The binder covers a surface of strands and loops where aromatic and aliphatic side chains lie among several lysines. This surface belongs to the target, a Replication protein A OB domain-containing protein from Pteromalinae.

Target sequence: MEIDSINSGDFIDIVGIIRNIGEVENIKDDTFVKREVTLKDDLKNELTIVLWNKNAKSFNGNVNDVMSIKAGKVVEYKGIKKVSVLSITILKFNDKSIPEVKRLLKEMIAAKEED

Starting minibinder, 66 residues with three helices: MSKETKKEPISNFKSLKELRESFIERVRILVAFIKSGVESDKDKYIAQVLMDDVLANLDLLIEANQ

Structure prediction before any mutation:
């Protein structure tokens, strides 16, 4: 999936591999925080996921988990599109009941075995 | 990454009570942020994100009462 194929304001479903989990960043005076998580797919497409407040503090995914996002919202700031996690957004990790998650997990295993 | 665009969010809430509590919490967060001052472009962007969350909860509440 290309970032330019999604529109600001859309609700979308995403599957990707967690490649970076950012630090909790304070907004203003610590009353509001965010955390950015980088997803990549097997085609090197990259997408930034933004978590806010409680979701930022409580994020429990790990690098190399395959994360699925249902009903994330596309947001845009200074021309950069990201996917924001809202209270209605569903996050899951390594959920093999989702075919794309299963495919990515298999591809990661296959790539590791070829090394 | 795989993409599916959805027209409306799906519910993660197990009860109407949870949904009401979520809505109230989203409103409190939005109001607190606005009271802290919305001056910069970054503040406006964050306020929009918080408003979107309120509206998403409101839409679910409206659907639940039909």
């Amino acid at each position: 999936m290309e970032i330019d194929s999604i529109n600001s304001g859309d609700f979308i479903d995403i599957v990707g591999i967690i490649r970076n989990i950012g630090e909790v960043e304070n907004i203003k005076d610590d009353t509001f925080v965010k955390r950015e998580v980088t997803l990549k797919d097997d085609l090197k497409n990259e997408l930034t996921i933004v978590l806010w407040n409680k979701n930022a503090k409580s994020f429990n995914g790990n690098v190399n988990d395959v994360m699925s996002i249902k009903a994330g919202k596309v947001v845009e700031y200074k021309g950069i599109k990201k996917v924001s996690v809202l209270s209605i957004t569903i996050l899951k990790f390594n959920d093999k009941s989702i075919p794309e998650v299963k495919r990515l997990l298999k591809e990661m295993i296959a790539a590791k075995e070829e090394d | 990454m795989s993409k599916e665009t959805k027209k409306e969010p799906i519910s993660n809430f197990k009860s109407l009570k949870e949904l009401r509590e979520s809505f109230i919490e989203r409103v409190r967060i939005l109001v607190a942020f606005i009271k802290s001052g919305v001056e910069s472009d970054k503040d406006k962007y964050i306020a929009q994100v918080l408003m979107d969350d309120v509206l998403a909860n409101l839409d679910l509440l409206i659907e639940a009462n039909q």

All structures and binding effects here are computed, not measured. Each variant mutates the parent, meaning the best design so far. Residues belong to the binder unless identified as the target's.

## Variant 1: Y45F

Q: Suppose Y45F is swapped in. Would that be an upgrade for binding?

A: No, it is predicted to be a wash, so the parent stays. On helix 3, Y45 lies against target W52, V75, E76 and Y77. Phenylalanine keeps all but target E76, suggesting that the hydroxyl adds little.

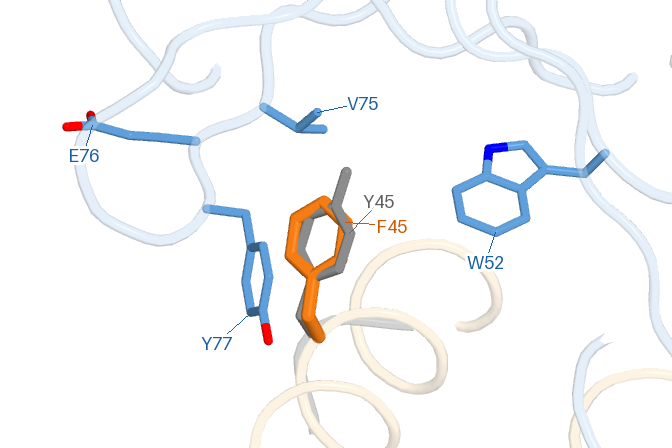
Y45F beside target W52, V75, E76 and Y77, with the old side chain gray, the new one orange and target residues blue. Throughout, dashed lines are the polar contacts of just the one model drawn; the text counts only contacts that most of the models share.

## Variant 2: S22N

Q: Could S22N give the binder a tighter hold on the target?

A: No, the modelled hold stays similar, and the mutation is dropped. S22 on helix 2 only grazes target S87, whereas the longer asparagine hydrogen-bonds to it. A backbone hydrogen bond between E4 and target D13 disappears, possibly offsetting that gain.

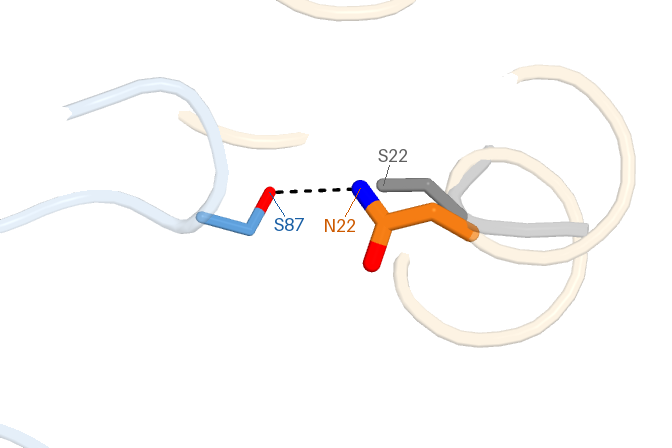
S22N beside target S87.

## Variant 3: G37L and A56M

Q: What do G37L and A56M do to the strength of the complex?

A: They are predicted to weaken it greatly and are discarded. In the parent, loop residue G37 hydrogen-bonds through its backbone to target K28, and A56 on helix 3 rests against target I88. The variant cannot be placed reliably, so its contacts are unknown. Either larger side chain might crowd the interface.

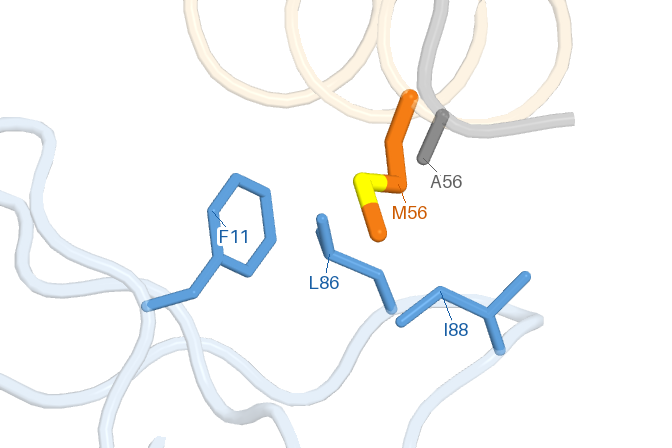
A56M with target F11, L86 and I88.

## Variant 4: I46G

Q: Up, down, or flat: where does binding go after I46G?

A: Down, by prediction, so isoleucine stays. From helix 3 it nestles against target I27 and W52, while glycine merely brushes target F32. Neighbouring Y45 also loses target V75. Removing the side chain probably leaves a hydrophobic gap, and glycine may loosen the helix.

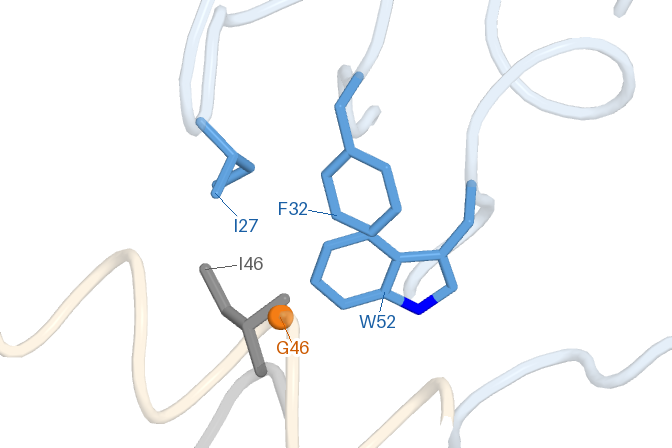
I46G with target I27, F32 and W52.

## Variant 5: V49P

Q: True or false: V49P makes this a weaker binder of the target.

A: True, it is computed to be weaker, and valine is retained. Both residues touch target W52, and D52 even gains contact with target L86. The likelier problem is the backbone: proline lacks the amide hydrogen needed within helix 3 and may distort it.

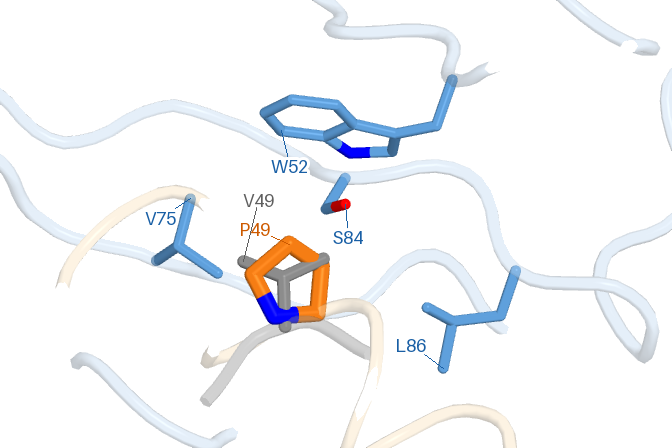
V49P with target W52, V75, S84 and L86.

## Variant 6: N12Y

Q: Does the N12Y variant bind more tightly or more loosely than the parent?

A: Neither; it is expected to bind about as well and is not kept. N12 on helix 1 touches target I90, but tyrosine finds no lasting partner. That asparagine contact appears to contribute little.

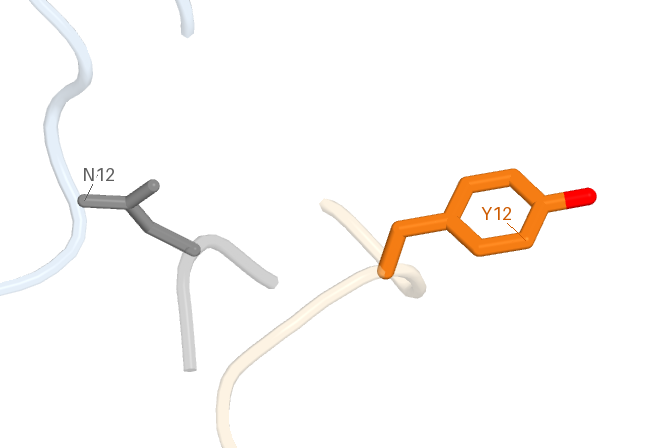
N12Y, with the old binder laid onto the new pose and no target residue near enough to draw.

## Variant 7: S2T and D43H

Q: Suppose S2T and D43H are swapped in. Would that be an upgrade?

A: No, predicted binding is much the same, and the parent stands. In the N-terminal loop, position 2 trades contact with target E100 for packing and a hydrogen bond with target M1. On helix 3, histidine still touches target K28 but gives up the salt bridge of D43. A new hydrogen bond from the F33 backbone to that lysine may compensate.

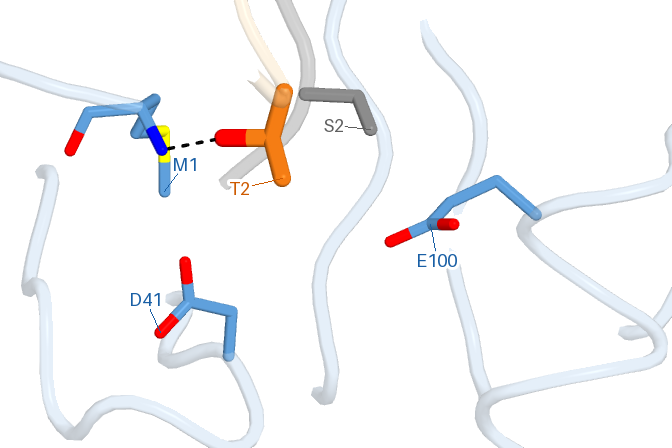
S2T with target M1, D41 and E100.

## Variant 8: D53K and N57H

Q: Could D53K and N57H give the binder a tighter hold?

A: No, the predicted hold is far looser, and both are dropped. On the parent's helix 3, D53 sits against target L86 and S87, hydrogen-bonding to that serine's backbone and side chain. N57 bonds to the same serine. No dependable pose emerges for the variant. Disruption of this network is a plausible cause, though neither mutation is tested alone.

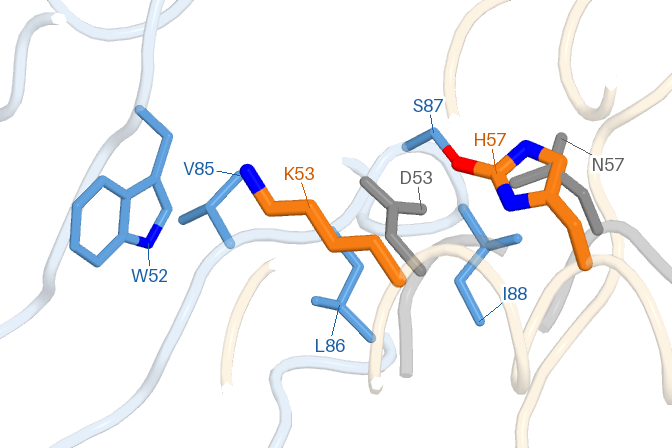
D53K and N57H with target W52, V85, L86, S87 and I88.

## Variant 9: A32Y and Y45R

Q: What do A32Y and Y45R do to the strength of the complex?

A: They weaken it sharply in the model, so neither is kept. On helix 2, A32 skims target F32, while tyrosine packs against target T31 and F32. At position 45, arginine keeps target Y77 but loses target W52, V75 and E76. Replacing a ring with a charge on this largely hydrophobic patch may be costly, but the added bulk at 32 could also be responsible.

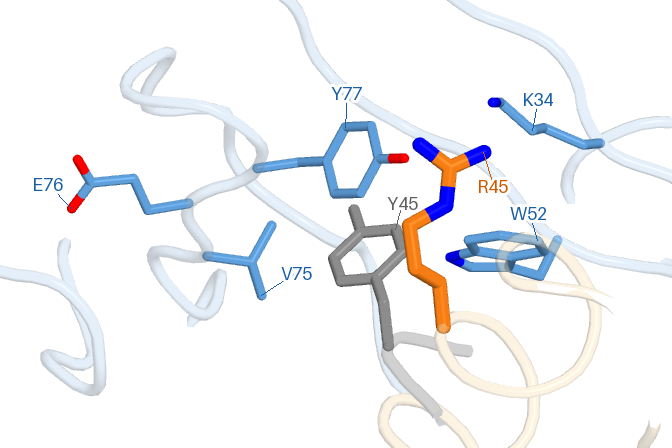
Y45R with target K34, W52, V75, E76 and Y77.

## Variant 10: F13H and D41S

Q: Up, down, or flat: binding after F13H and D41S?

A: Flat, as computed, leaving the parent in place. Loop residue F13 leans on target I88, whereas histidine makes no persistent contact. On helix 3, D41 hardly reaches target Y77, but serine hydrogen-bonds to it. The loss and gain may cancel, or both may be minor.

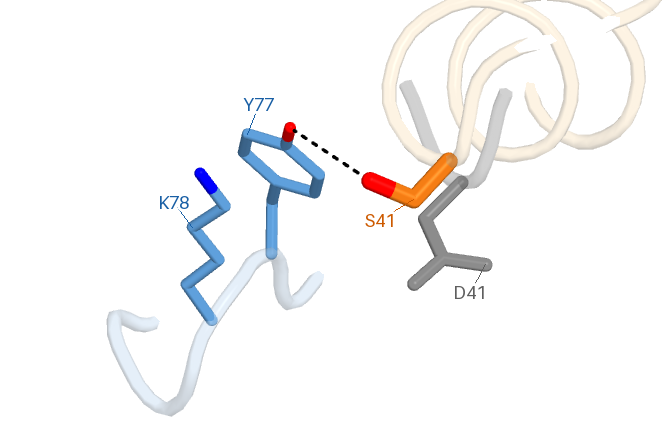
D41S with target Y77 and K78.

## Variant 11: E4R and G37F

Q: True or false: E4R with G37F makes a weaker binder.

A: True, far weaker by prediction, and the pair is discarded. E4 on helix 1 shares a backbone hydrogen bond with target D13 despite their like charges, so arginine might seem suitable. Phenylalanine adds bulk where the G37 backbone meets target K28. The variant has no trustworthy pose, but the echo of variant 3 casts suspicion on replacing glycine.

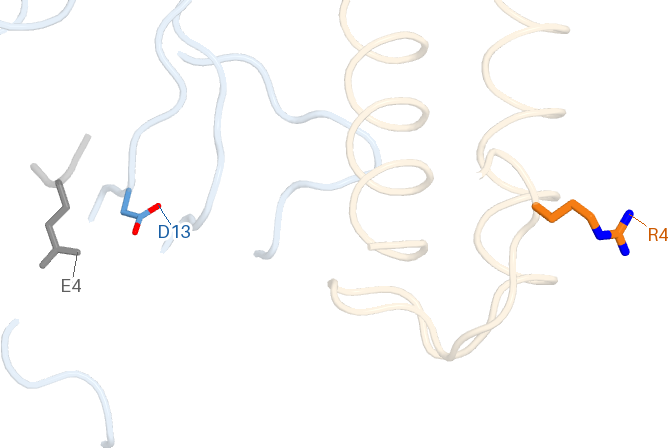
E4R near target D13, with the variant laid onto the earlier design's pose.

## Variant 12: M1K

Q: Compared with the parent, does the M1K variant bind more tightly or more loosely?

A: Neither; modelled binding is about equal, and methionine stays. At the binder's tip, M1 makes backbone hydrogen bonds and touches a patch including target I14, V15, L39 and L47. Lysine settles on nothing, and the pose shifts. These terminal contacts apparently matter less than their extent suggests.

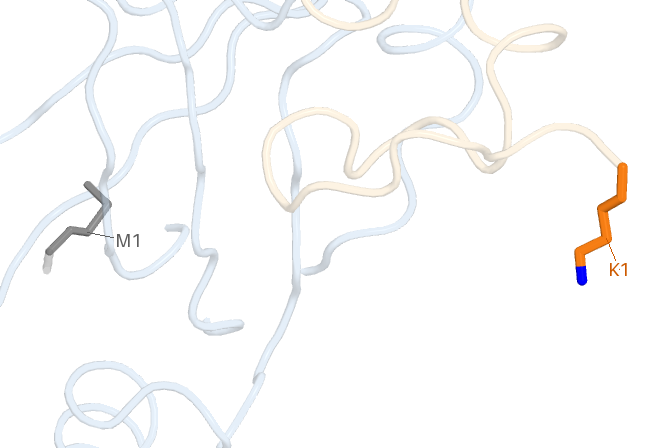
M1K, with the old binder laid onto the new pose and no target residue within drawing range.

## Variant 13: M1R

Q: Suppose M1R goes in instead. Would that be an upgrade?

A: No, another predicted wash, and the parent is unchanged. Arginine also gives up methionine's contacts without forming steady replacements, and K6 loses its salt bridge to target D13. This supports the inference that the N-terminus is not an anchor.

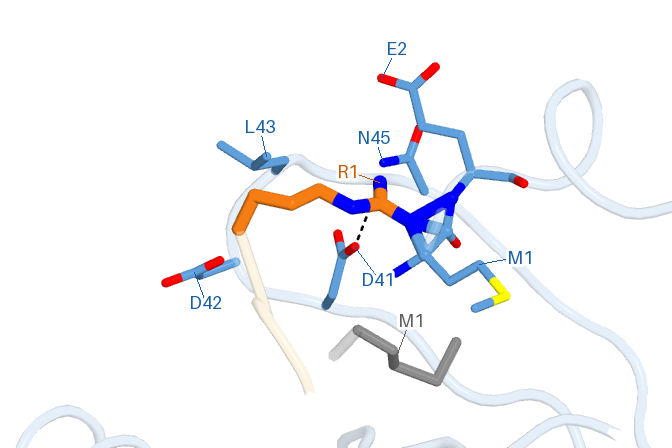
M1R with target M1, E2, D41, D42, L43 and N45, the old binder laid onto the new pose.

## Variant 14: D52E and D53R

Q: Could D52E and D53R tighten the binder's hold?

A: No, a much looser hold is expected, and both are rejected. In the parent, D52 on helix 3 forms a salt bridge with target K73, and D53 hydrogen-bonds to target S87. The variant's placement is too uncertain to assign contacts. Glutamate preserves the charge while arginine reverses it, so position 53, also changed in variant 8, is the likelier but unproven cause.

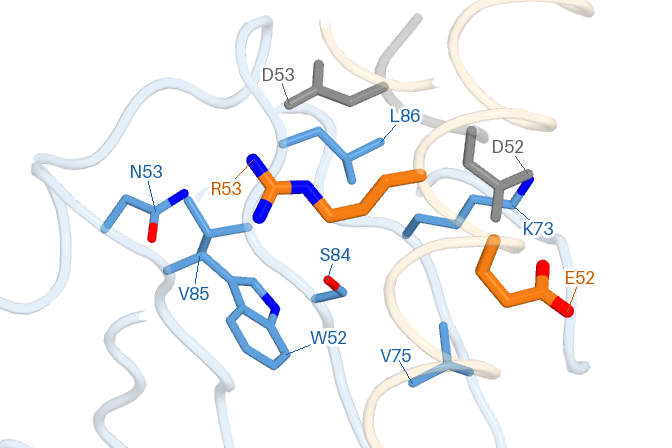
D52E and D53R with target W52, N53, K73, V75, S84, V85 and L86.

## Variant 15: L50F

Q: What does L50F do to the strength of the complex?

A: It is predicted to strengthen it, and this variant becomes the parent. L50 on helix 3 scarcely reaches target F32 and N53. Phenylalanine packs against target F32 and W52, probably filling space beside those rings that leucine leaves open.

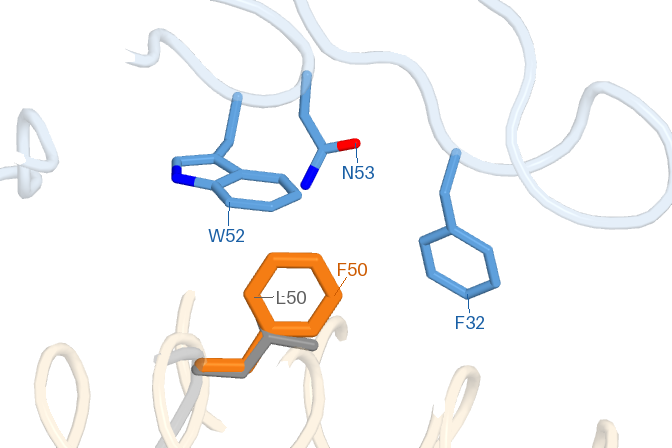
L50F with target F32, W52 and N53.

## Variant 16: P9L and K42E

Q: Up, down, or flat: binding after P9L and K42E?

A: Up, by a large predicted margin, and both join L50F in the parent. P9 on helix 1 has no stable contact in the L50F design, whereas leucine reaches target A71, I88 and I90. On helix 3, K42 sits near the like charge of target K34. Glutamate removes that pairing, keeps contact with target Y77 and adds a backbone hydrogen bond to it. E8 also gains a salt bridge with target K70. Packing and charge relief may both help, but their shares cannot be separated.

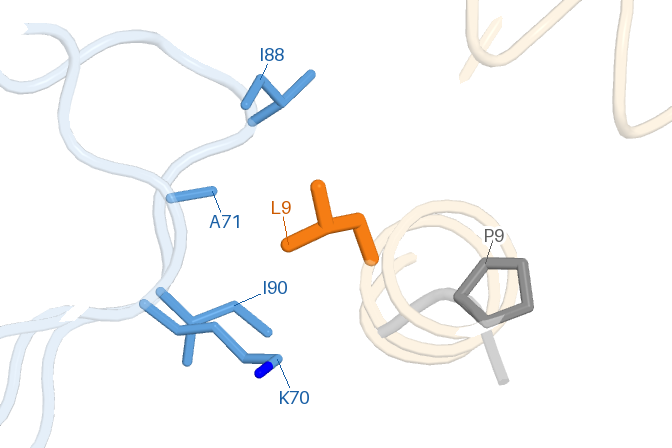
P9L with target K70, A71, I88 and I90, the old binder laid onto the new pose.

## Variant 17: N12Q and G37W

Q: True or false: N12Q with G37W makes a weaker binder.

A: True, computed binding falls steeply, and the parent stays. Glutamine preserves the contact of N12 with target I90. Tryptophan only grazes target K28, losing the backbone hydrogen bond of G37, while S22 and A32 lose target S87 and F32, respectively. The loop may need glycine's small size or backbone freedom, although G37 is never mutated alone.

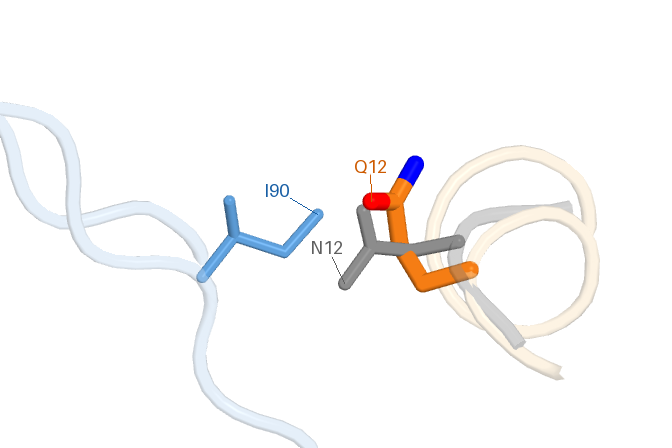
N12Q beside target I90.

## What this target wants

The best design is variant 16, carrying P9L, K42E and L50F. Its interface is confidently modelled, and it is predicted to bind far better than the starting design.

Final sequence: MSKETKKELISNFKSLKELRESFIERVRILVAFIKSGVESDEDKYIAQVFMDDVLANLDLLIEANQ

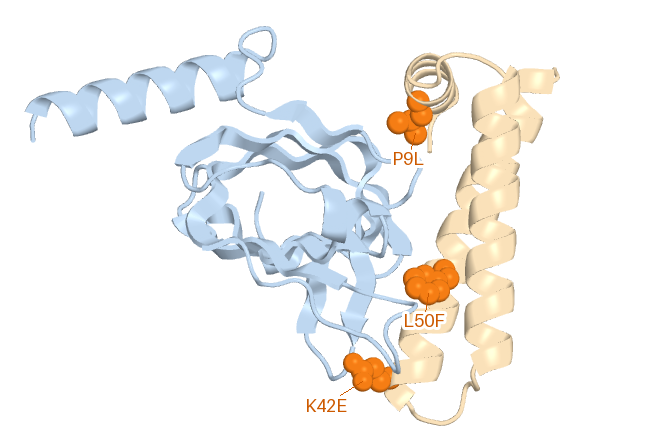
The final complex, with the target pale blue, the binder pale orange and side chains that differ from the start as orange spheres.

The predictions favor a hydrophobic face on helix 3: I46, V49 and an aromatic F50 around target W52, with tyrosine or phenylalanine at 45 against target V75 and Y77. They also favor, as a pair, leucine at 9 against target I88 and I90 and glutamate at 42 beside target Y77.

The favored polar arrangement keeps D53 and N57 hydrogen-bonded to target S87, D52 paired with target K73, and glycine at 37 beside target K28. Positions 1, 2, 12, 13, 22, 41 and 43 tolerate at least one replacement without predicted gain.

The predictions argue against glycine at 46 and proline at 49. On the evidence of paired mutations only, they also disfavor bulky residues at 37, long positive side chains at 53, and A32Y combined with Y45R.